Nanobody mutations against an Alicyclobacillus (2Fe-2S)-binding protein

The site on this Alicyclobacillus (2Fe-2S)-binding protein posed a problem of mixed chemistry. It consisted mostly of loops, with nonpolar isoleucine, proline and phenylalanine lying among acidic and neutral polar side chains. A binder had to cover the greasy parts while replacing the hydrogen bonds that any buried polar group would otherwise make with water. All structures and binding outcomes here came from computation, and none was measured.

Target sequence: MSWTRIASVDELSVGAMKQVTVEDEDIALYHLEDGFYATSDACSHASQPLSKGSLTGHVVACPKHGGKFDIHTGQAVAFPCVIPIQVYQVEVRGTEVWLDF

Starting nanobody (VHH): QVQLVESGGGLVQAGGSLTLSCVASGRNAGKYSLGWFRQAPGKEREFVAAILATNRYTNYADSVKGRFTISRDDAKNTVYLQMNSLKPEETAVYYCAAGRNLRGGGVDERKLYWGQGTQVTVSS

Residues are numbered sequentially along each chain, without an antibody numbering scheme. Each mutant was made from, and compared with, the best design at that point, called the parent.

Mutant 1. N55G removed a CDR2 side chain that hydrogen-bonded to the backbone of target Thr73. The predicted effect was highly unfavorable for binding, and the parent was kept. The mutant could not be placed reliably on the target. Glycine cannot supply that side-chain bond and may also have loosened the loop.

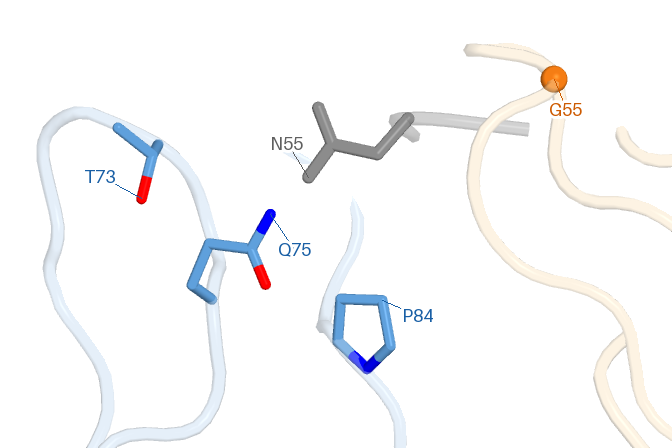
N55G laid onto the parent's pose near target Thr73, Gln75 and Pro84, with the old side chain gray, the new residue orange and the target blue. In every panel, a dashed line is a polar contact in that particular model; a bond that most other predictions lack is treated as absent in the text.

Mutant 2. A53Q/G106N changed Ala53 in CDR2, which grazed target Gln86, and Gly106 in CDR3, which had no steady contact. Predicted affinity increased, and this mutant became the parent. Gln53 hydrogen-bonded to Gln86, while Asn106 brushed target His45 and Ser47. Binder Arg103 gained a bond to target Ser40 and packing against Ile85, which binder Thr54 lost. Pairing the glutamine amides plausibly helped, although neither mutation was tested alone.

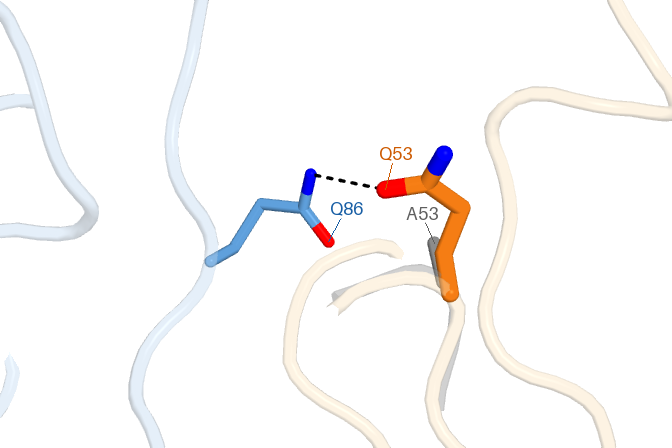
A53Q beside target Gln86.

Mutant 3. S33R/R100S replaced Ser33 in CDR1, lightly touching target Gln86, and Arg100 in CDR3, which lay against target Glu25 and Phe101. The target was predicted to find this a much looser partner, so the parent stayed. No dependable pose emerged. Serine was probably too short to cover the acid and the ring, and a bulky Arg33 may have crowded the interface.

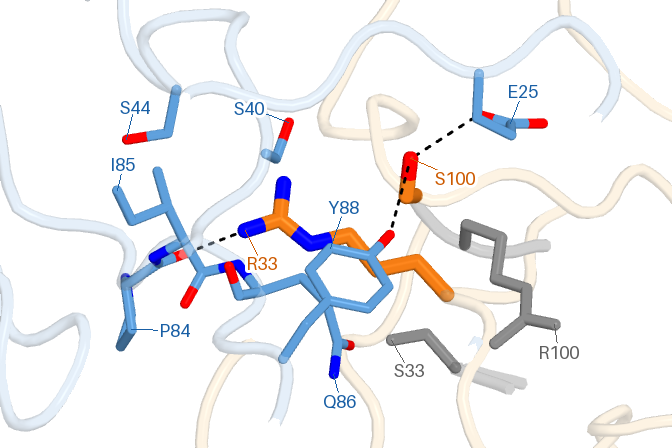
R100S and S33R with target Glu25, Ser40, Ser44, Pro84, Ile85, Gln86 and Tyr88.

Mutant 4. N28G/L52V altered Asn28 in CDR1, hydrogen-bonded to the backbone of target Phe101, and Leu52 in CDR2, resting on target Pro84. Severe impairment of binding was predicted, and the pair was dropped. The position of the binder became uncertain. Losing the amide or shortening the nonpolar contact could each have been responsible.

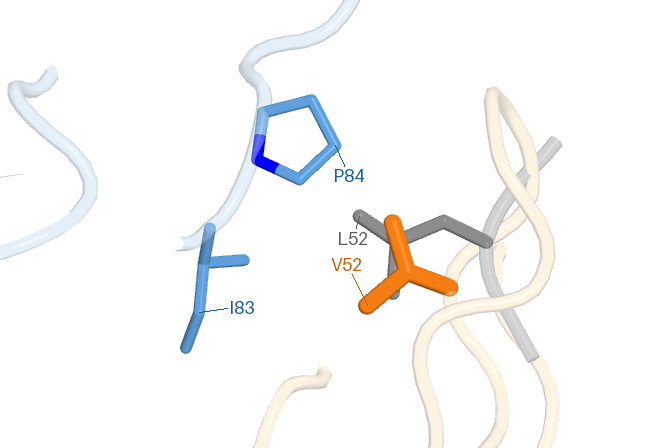
L52V near target Ile83 and Pro84.

Mutant 5. R100N/R103S replaced both CDR3 arginines. Arg100 covered target Glu25 and Phe101; Arg103 hydrogen-bonded to target Ser40 and the backbone of Ala42 and Cys43, and lay along Ser44, Ile83 and Ile85. The computed effect was strongly unfavorable, leaving the parent in place. There was no trustworthy pose, perhaps because short polar residues could not match the reach and packing surface of arginine.

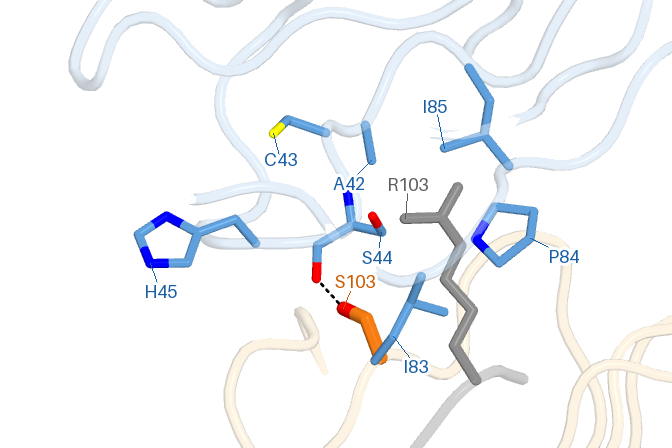
R103S among target Ala42, Cys43, Ser44, His45, Ile83, Pro84 and Ile85.

Mutant 6. A29V enlarged a CDR1 residue that had no steady target contact. Modelled affinity rose, and the mutation was carried forward. Val29 also stayed clear of the target, while binder Thr54 gained packing against target Pro84 and lost a hydrogen bond to Gln86. The contacts did not clearly explain the gain; an indirect effect on loop shape was possible.

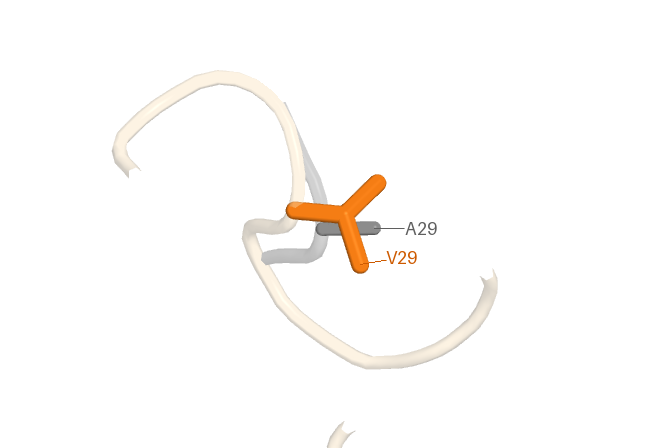
A29V, with no target residue close enough to be drawn.

Mutant 7. R27F/N106R changed Arg27 in CDR1, hydrogen-bonded to target Ser2, and Asn106, which skimmed target Ser47. The target was predicted to find this an essentially unchanged partner, and the parent was retained. Neither new residue made steady contact. Binder Asn28 lost its bond to target Phe101, while binder Gln53 gained packing against Gln86. The lost contacts were apparently dispensable here, or were offset.

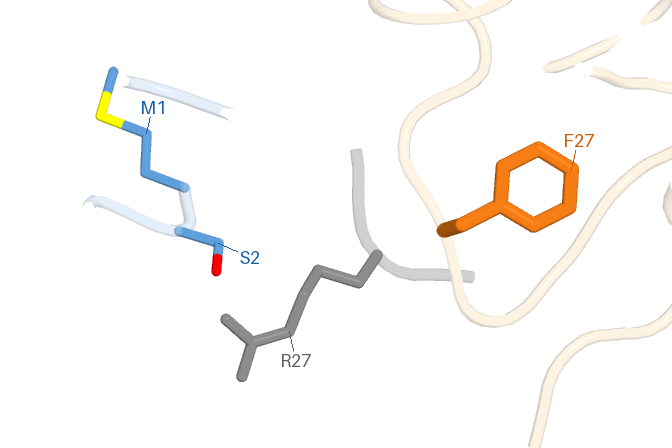
R27F near target Met1 and Ser2.

Mutant 8. T54N/N55F changed neighbors in CDR2. Thr54 sat against target Pro84 and hydrogen-bonded to the Ile85 backbone, while Asn55 by now only grazed target Gln75. The prediction was impaired binding, and the mutant was set aside. Asn54 preserved the threonine's contacts, and Phe55 spread over target Thr73, Gln75 and Pro84. Binder Arg27 gained a salt bridge to target Glu23, and Arg103 lost its bond to the Cys43 backbone. These largely intact contacts did not account for the decline.

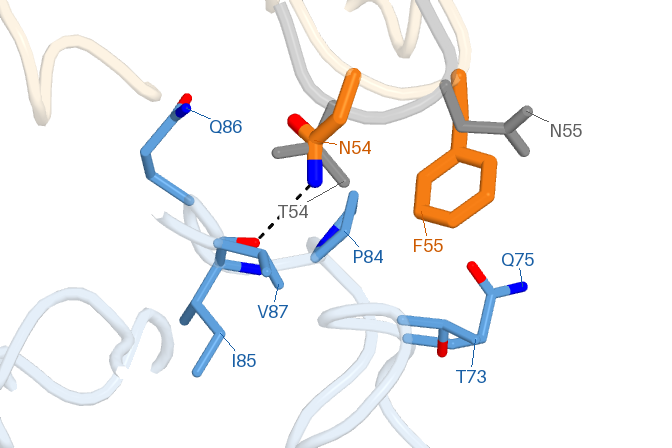
T54N and N55F with target Thr73, Gln75, Pro84, Ile85, Gln86 and Val87.

Mutant 9. L52I/T54N altered two residues resting on target Pro84, with Thr54 also bonded to the Ile85 backbone. The predicted effect was very unfavorable, and the parent stood. Ile52 only brushed target Ile83 and Pro84, and Asn54 kept the backbone bond but left the proline. Binder Arg103 again lost its Cys43 bond. Poorer coverage of Pro84 was a likely cause: isoleucine matches leucine in size but branches closer to the backbone.

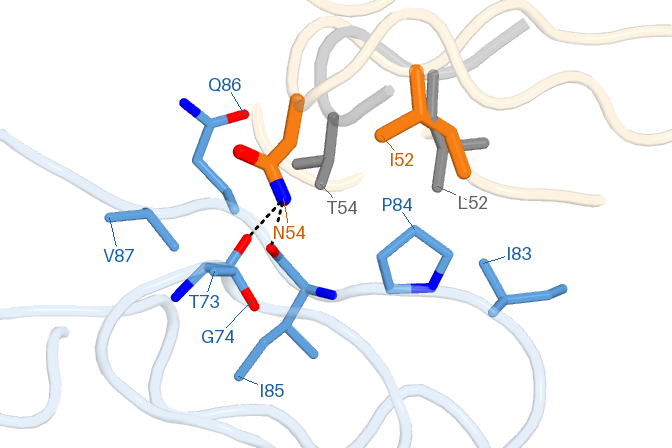
T54N and L52I with target Thr73, Gly74, Ile83, Pro84, Ile85, Gln86 and Val87.

Mutant 10. T54N/N101S changed Thr54, at target Pro84 and Ile85, together with Asn101 in CDR3, which hydrogen-bonded to target Glu25 and Ser40. Predicted affinity fell far below that of the parent, which was kept. No reliable pose was found. Serine may have been too short to bridge Glu25 and Ser40, but its effect could not be separated from that of T54N.

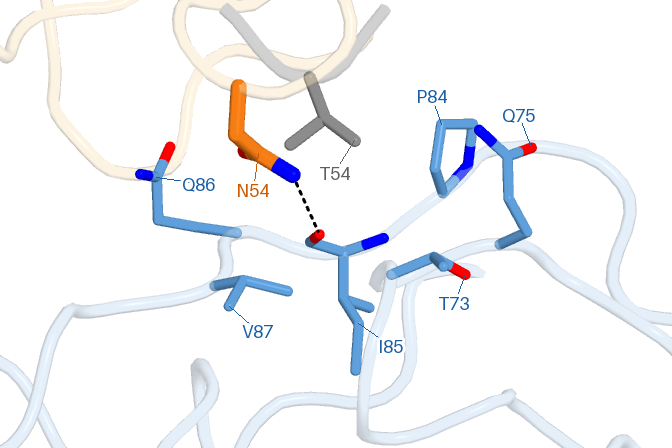
T54N near target Thr73, Gln75, Pro84, Ile85, Gln86 and Val87.

Mutant 11. R103Y replaced the arginine that bonded to target Ser40, Ala42 and Cys43 and lay along Ser44, Ile83 and Ile85. The target was expected to hold this mutant about as tightly as the parent, so it was not adopted. Tyr103 still covered Ser44 and Ile83 and hydrogen-bonded to the side chain and backbone of target Ser47. Binder Leu52 and Asn59 gained packing against Ile83, and Arg27 formed a salt bridge to Glu23. A large side chain with a polar tip seemed to suffice without a positive charge.

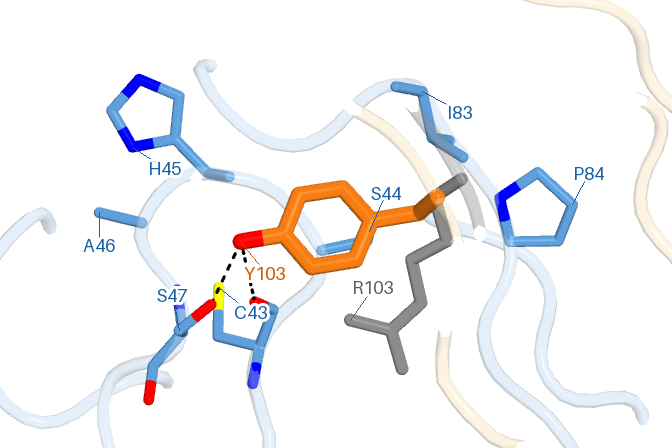
R103Y among target Cys43, Ser44, His45, Ala46, Ser47, Ile83 and Pro84.

Mutant 12. T54N alone replaced the threonine that contacted target Pro84 and the Ile85 backbone. A large impairment of binding was computed, and the parent remained. Asn54 merely grazed target Gln86, and binder Arg103 lost its bonds to Ser40 and the Cys43 backbone. Threonine's compact pairing of methyl and hydroxyl probably suited this spot better than an amide. T54N could therefore have explained the losses in mutants 8 to 10, and the milder loss in mutant 8 suggested that Phe55 partly compensated.

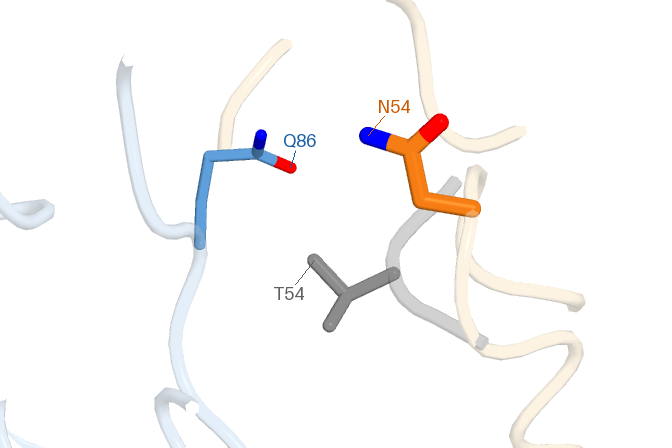
T54N near target Gln86, with the parent laid onto the mutant's pose.

Mutant 13. T54H/N101T changed Thr54, against target Pro84 and Ile85, and Asn101, bonded to target Glu25 and Ser40. The modelled effect on binding was highly unfavorable, and neither mutation was kept. The complex had no credible pose. Histidine may have been too bulky for the threonine's place, and Thr101 lacked the reach of an amide; either could have contributed.

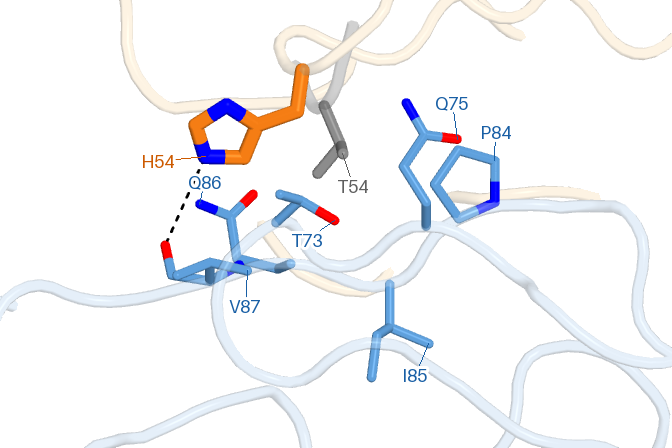
T54H near target Thr73, Gln75, Pro84, Ile85, Gln86 and Val87.

Mutant 14. N28I put a nonpolar residue in place of the asparagine bonded to the backbone of target Phe101. Predicted affinity decreased, so the parent was retained. Ile28 made no steady contact, and binder Arg27 lost its bond to target Ser2. Isoleucine has no side-chain hydrogen-bonding group, but mutant 7 shed the same bonds at no apparent cost, so their loss was an incomplete explanation.

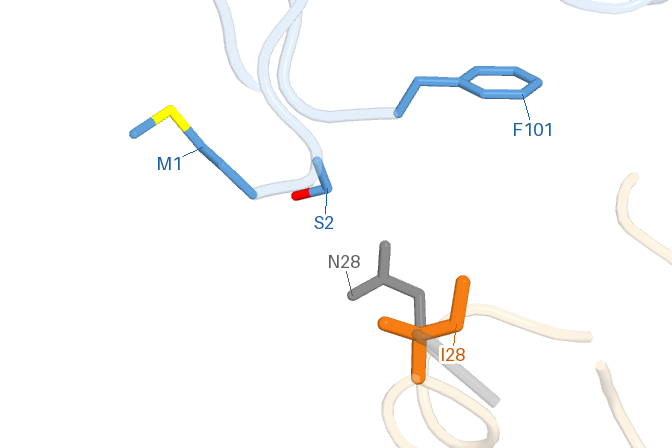
N28I near target Met1, Ser2 and Phe101.

Mutant 15. N28K/R103F changed Asn28, bonded to target Phe101, and Arg103, which spanned target Ser40, Ala42 to Ser44, Ile83 and Ile85. The target was predicted to find this a looser partner, and it was discarded. Lys28 kept the Phe101 backbone bond and lay against target Ser2, which binder Arg27 released. Phe103 retained only packing against Ser44, although binder Asn59 reached Ile83 and the Asn106 backbone bonded to Ser47. Comparison with Tyr103 suggested that the missing hydroxyl mattered, but Lys28 may have shared the blame.

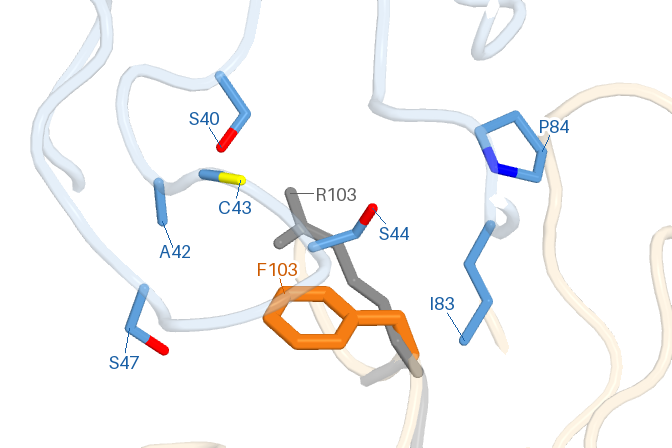
R103F among target Ser40, Ala42, Cys43, Ser44, Ser47, Ile83 and Pro84.

Mutant 16. S33N/N55H changed Ser33, by then without steady contact, and Asn55, which lightly touched target Gln75. Enhanced binding was predicted, and this became the parent. His55 hydrogen-bonded to Gln75 and the Thr73 backbone and rested against Gln75 and Pro84, while Asn33 only brushed Gln86. Binder Arg27 gained a salt bridge to Glu23, and Lys31 gained packing against Phe101. A ring that can also hydrogen-bond plausibly suited this mixed patch, though His55 was never tested alone.

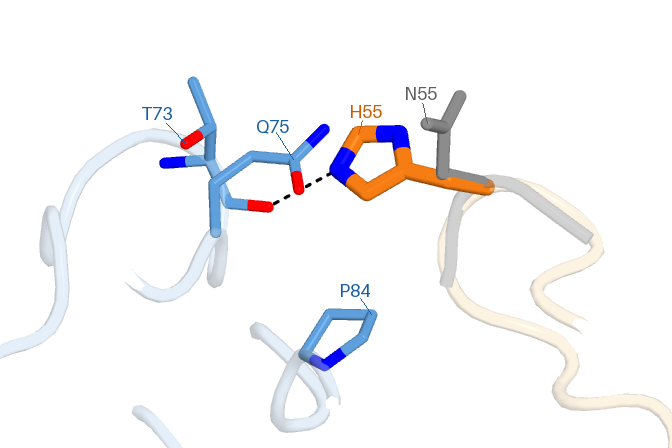
N55H with target Thr73, Gln75 and Pro84.

Mutant 17. R27K/Y57D replaced Arg27, which engaged target Ser2 and Glu23, and Tyr57 in CDR2, which covered target Ile83 and Pro84. The predicted effect was strongly unfavorable, and the parent was kept. No convincing pose remained. Lysine conserved the charge at a position that had tolerated change in mutant 7, so the likelier cause was putting a small acid in place of a ring against nonpolar residues.

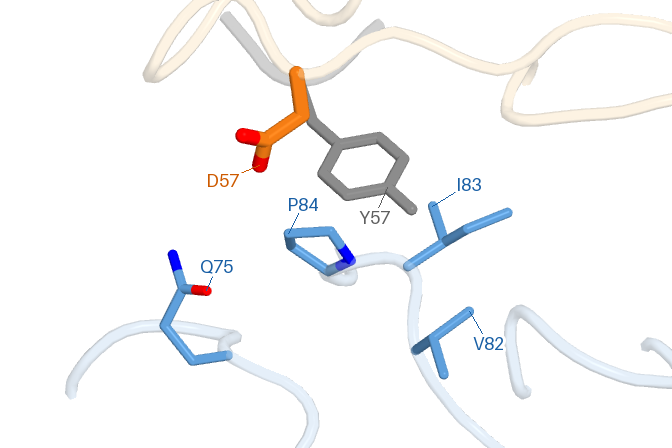
Y57D near target Gln75, Val82, Ile83 and Pro84.

The best design overall was mutant 16, carrying A29V/S33N/A53Q/N55H/G106N. It was predicted to bind far better than the start, with moderate confidence in its modelled interface.

Final sequence: QVQLVESGGGLVQAGGSLTLSCVASGRNVGKYNLGWFRQAPGKEREFVAAILQTHRYTNYADSVKGRFTISRDDAKNTVYLQMNSLKPEETAVYYCAAGRNLRGGNVDERKLYWGQGTQVTVSS

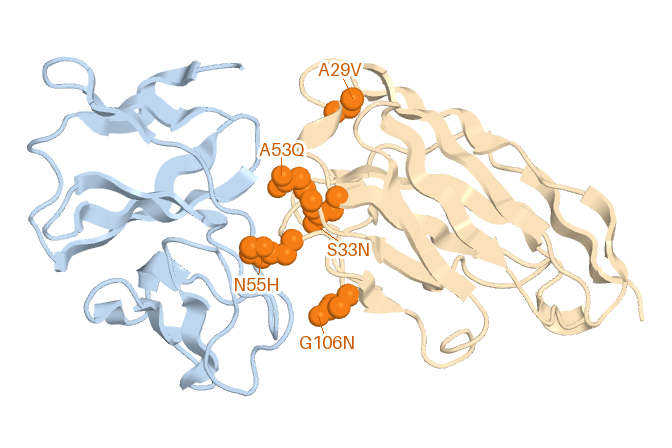
The whole final complex, with the target pale blue, the binder pale orange and the side chains that differ from the start as orange spheres.

The predictions favored a binder whose CDR2 covered target Ile83, Pro84 and Ile85, using leucine at 52, compact threonine at 54 and an aromatic ring at 57. Beside them, target Thr73 and Gln75 appeared to suit a polar ring at binder position 55. In CDR3, the favored arrangement was a long arginine at 100 across target Glu25 and Phe101, an amide at 101 bridging Glu25 and Ser40, and a large, polar-tipped arginine or tyrosine at 103 along Ser44 and Ile83. In CDR1, valine was preferred to alanine at 29 and asparagine to isoleucine at 28, while Lys31, never varied, paired with target Asp100.

The clearest changes to avoid, each predicted to be harmful alone, were T54N, N55G and N28I. Evidence from paired mutations also argued, less firmly, against shortening the CDR3 side chains at 100, 101 and 103, branching position 52 near the backbone, or placing an acid against target Ile83 and Pro84.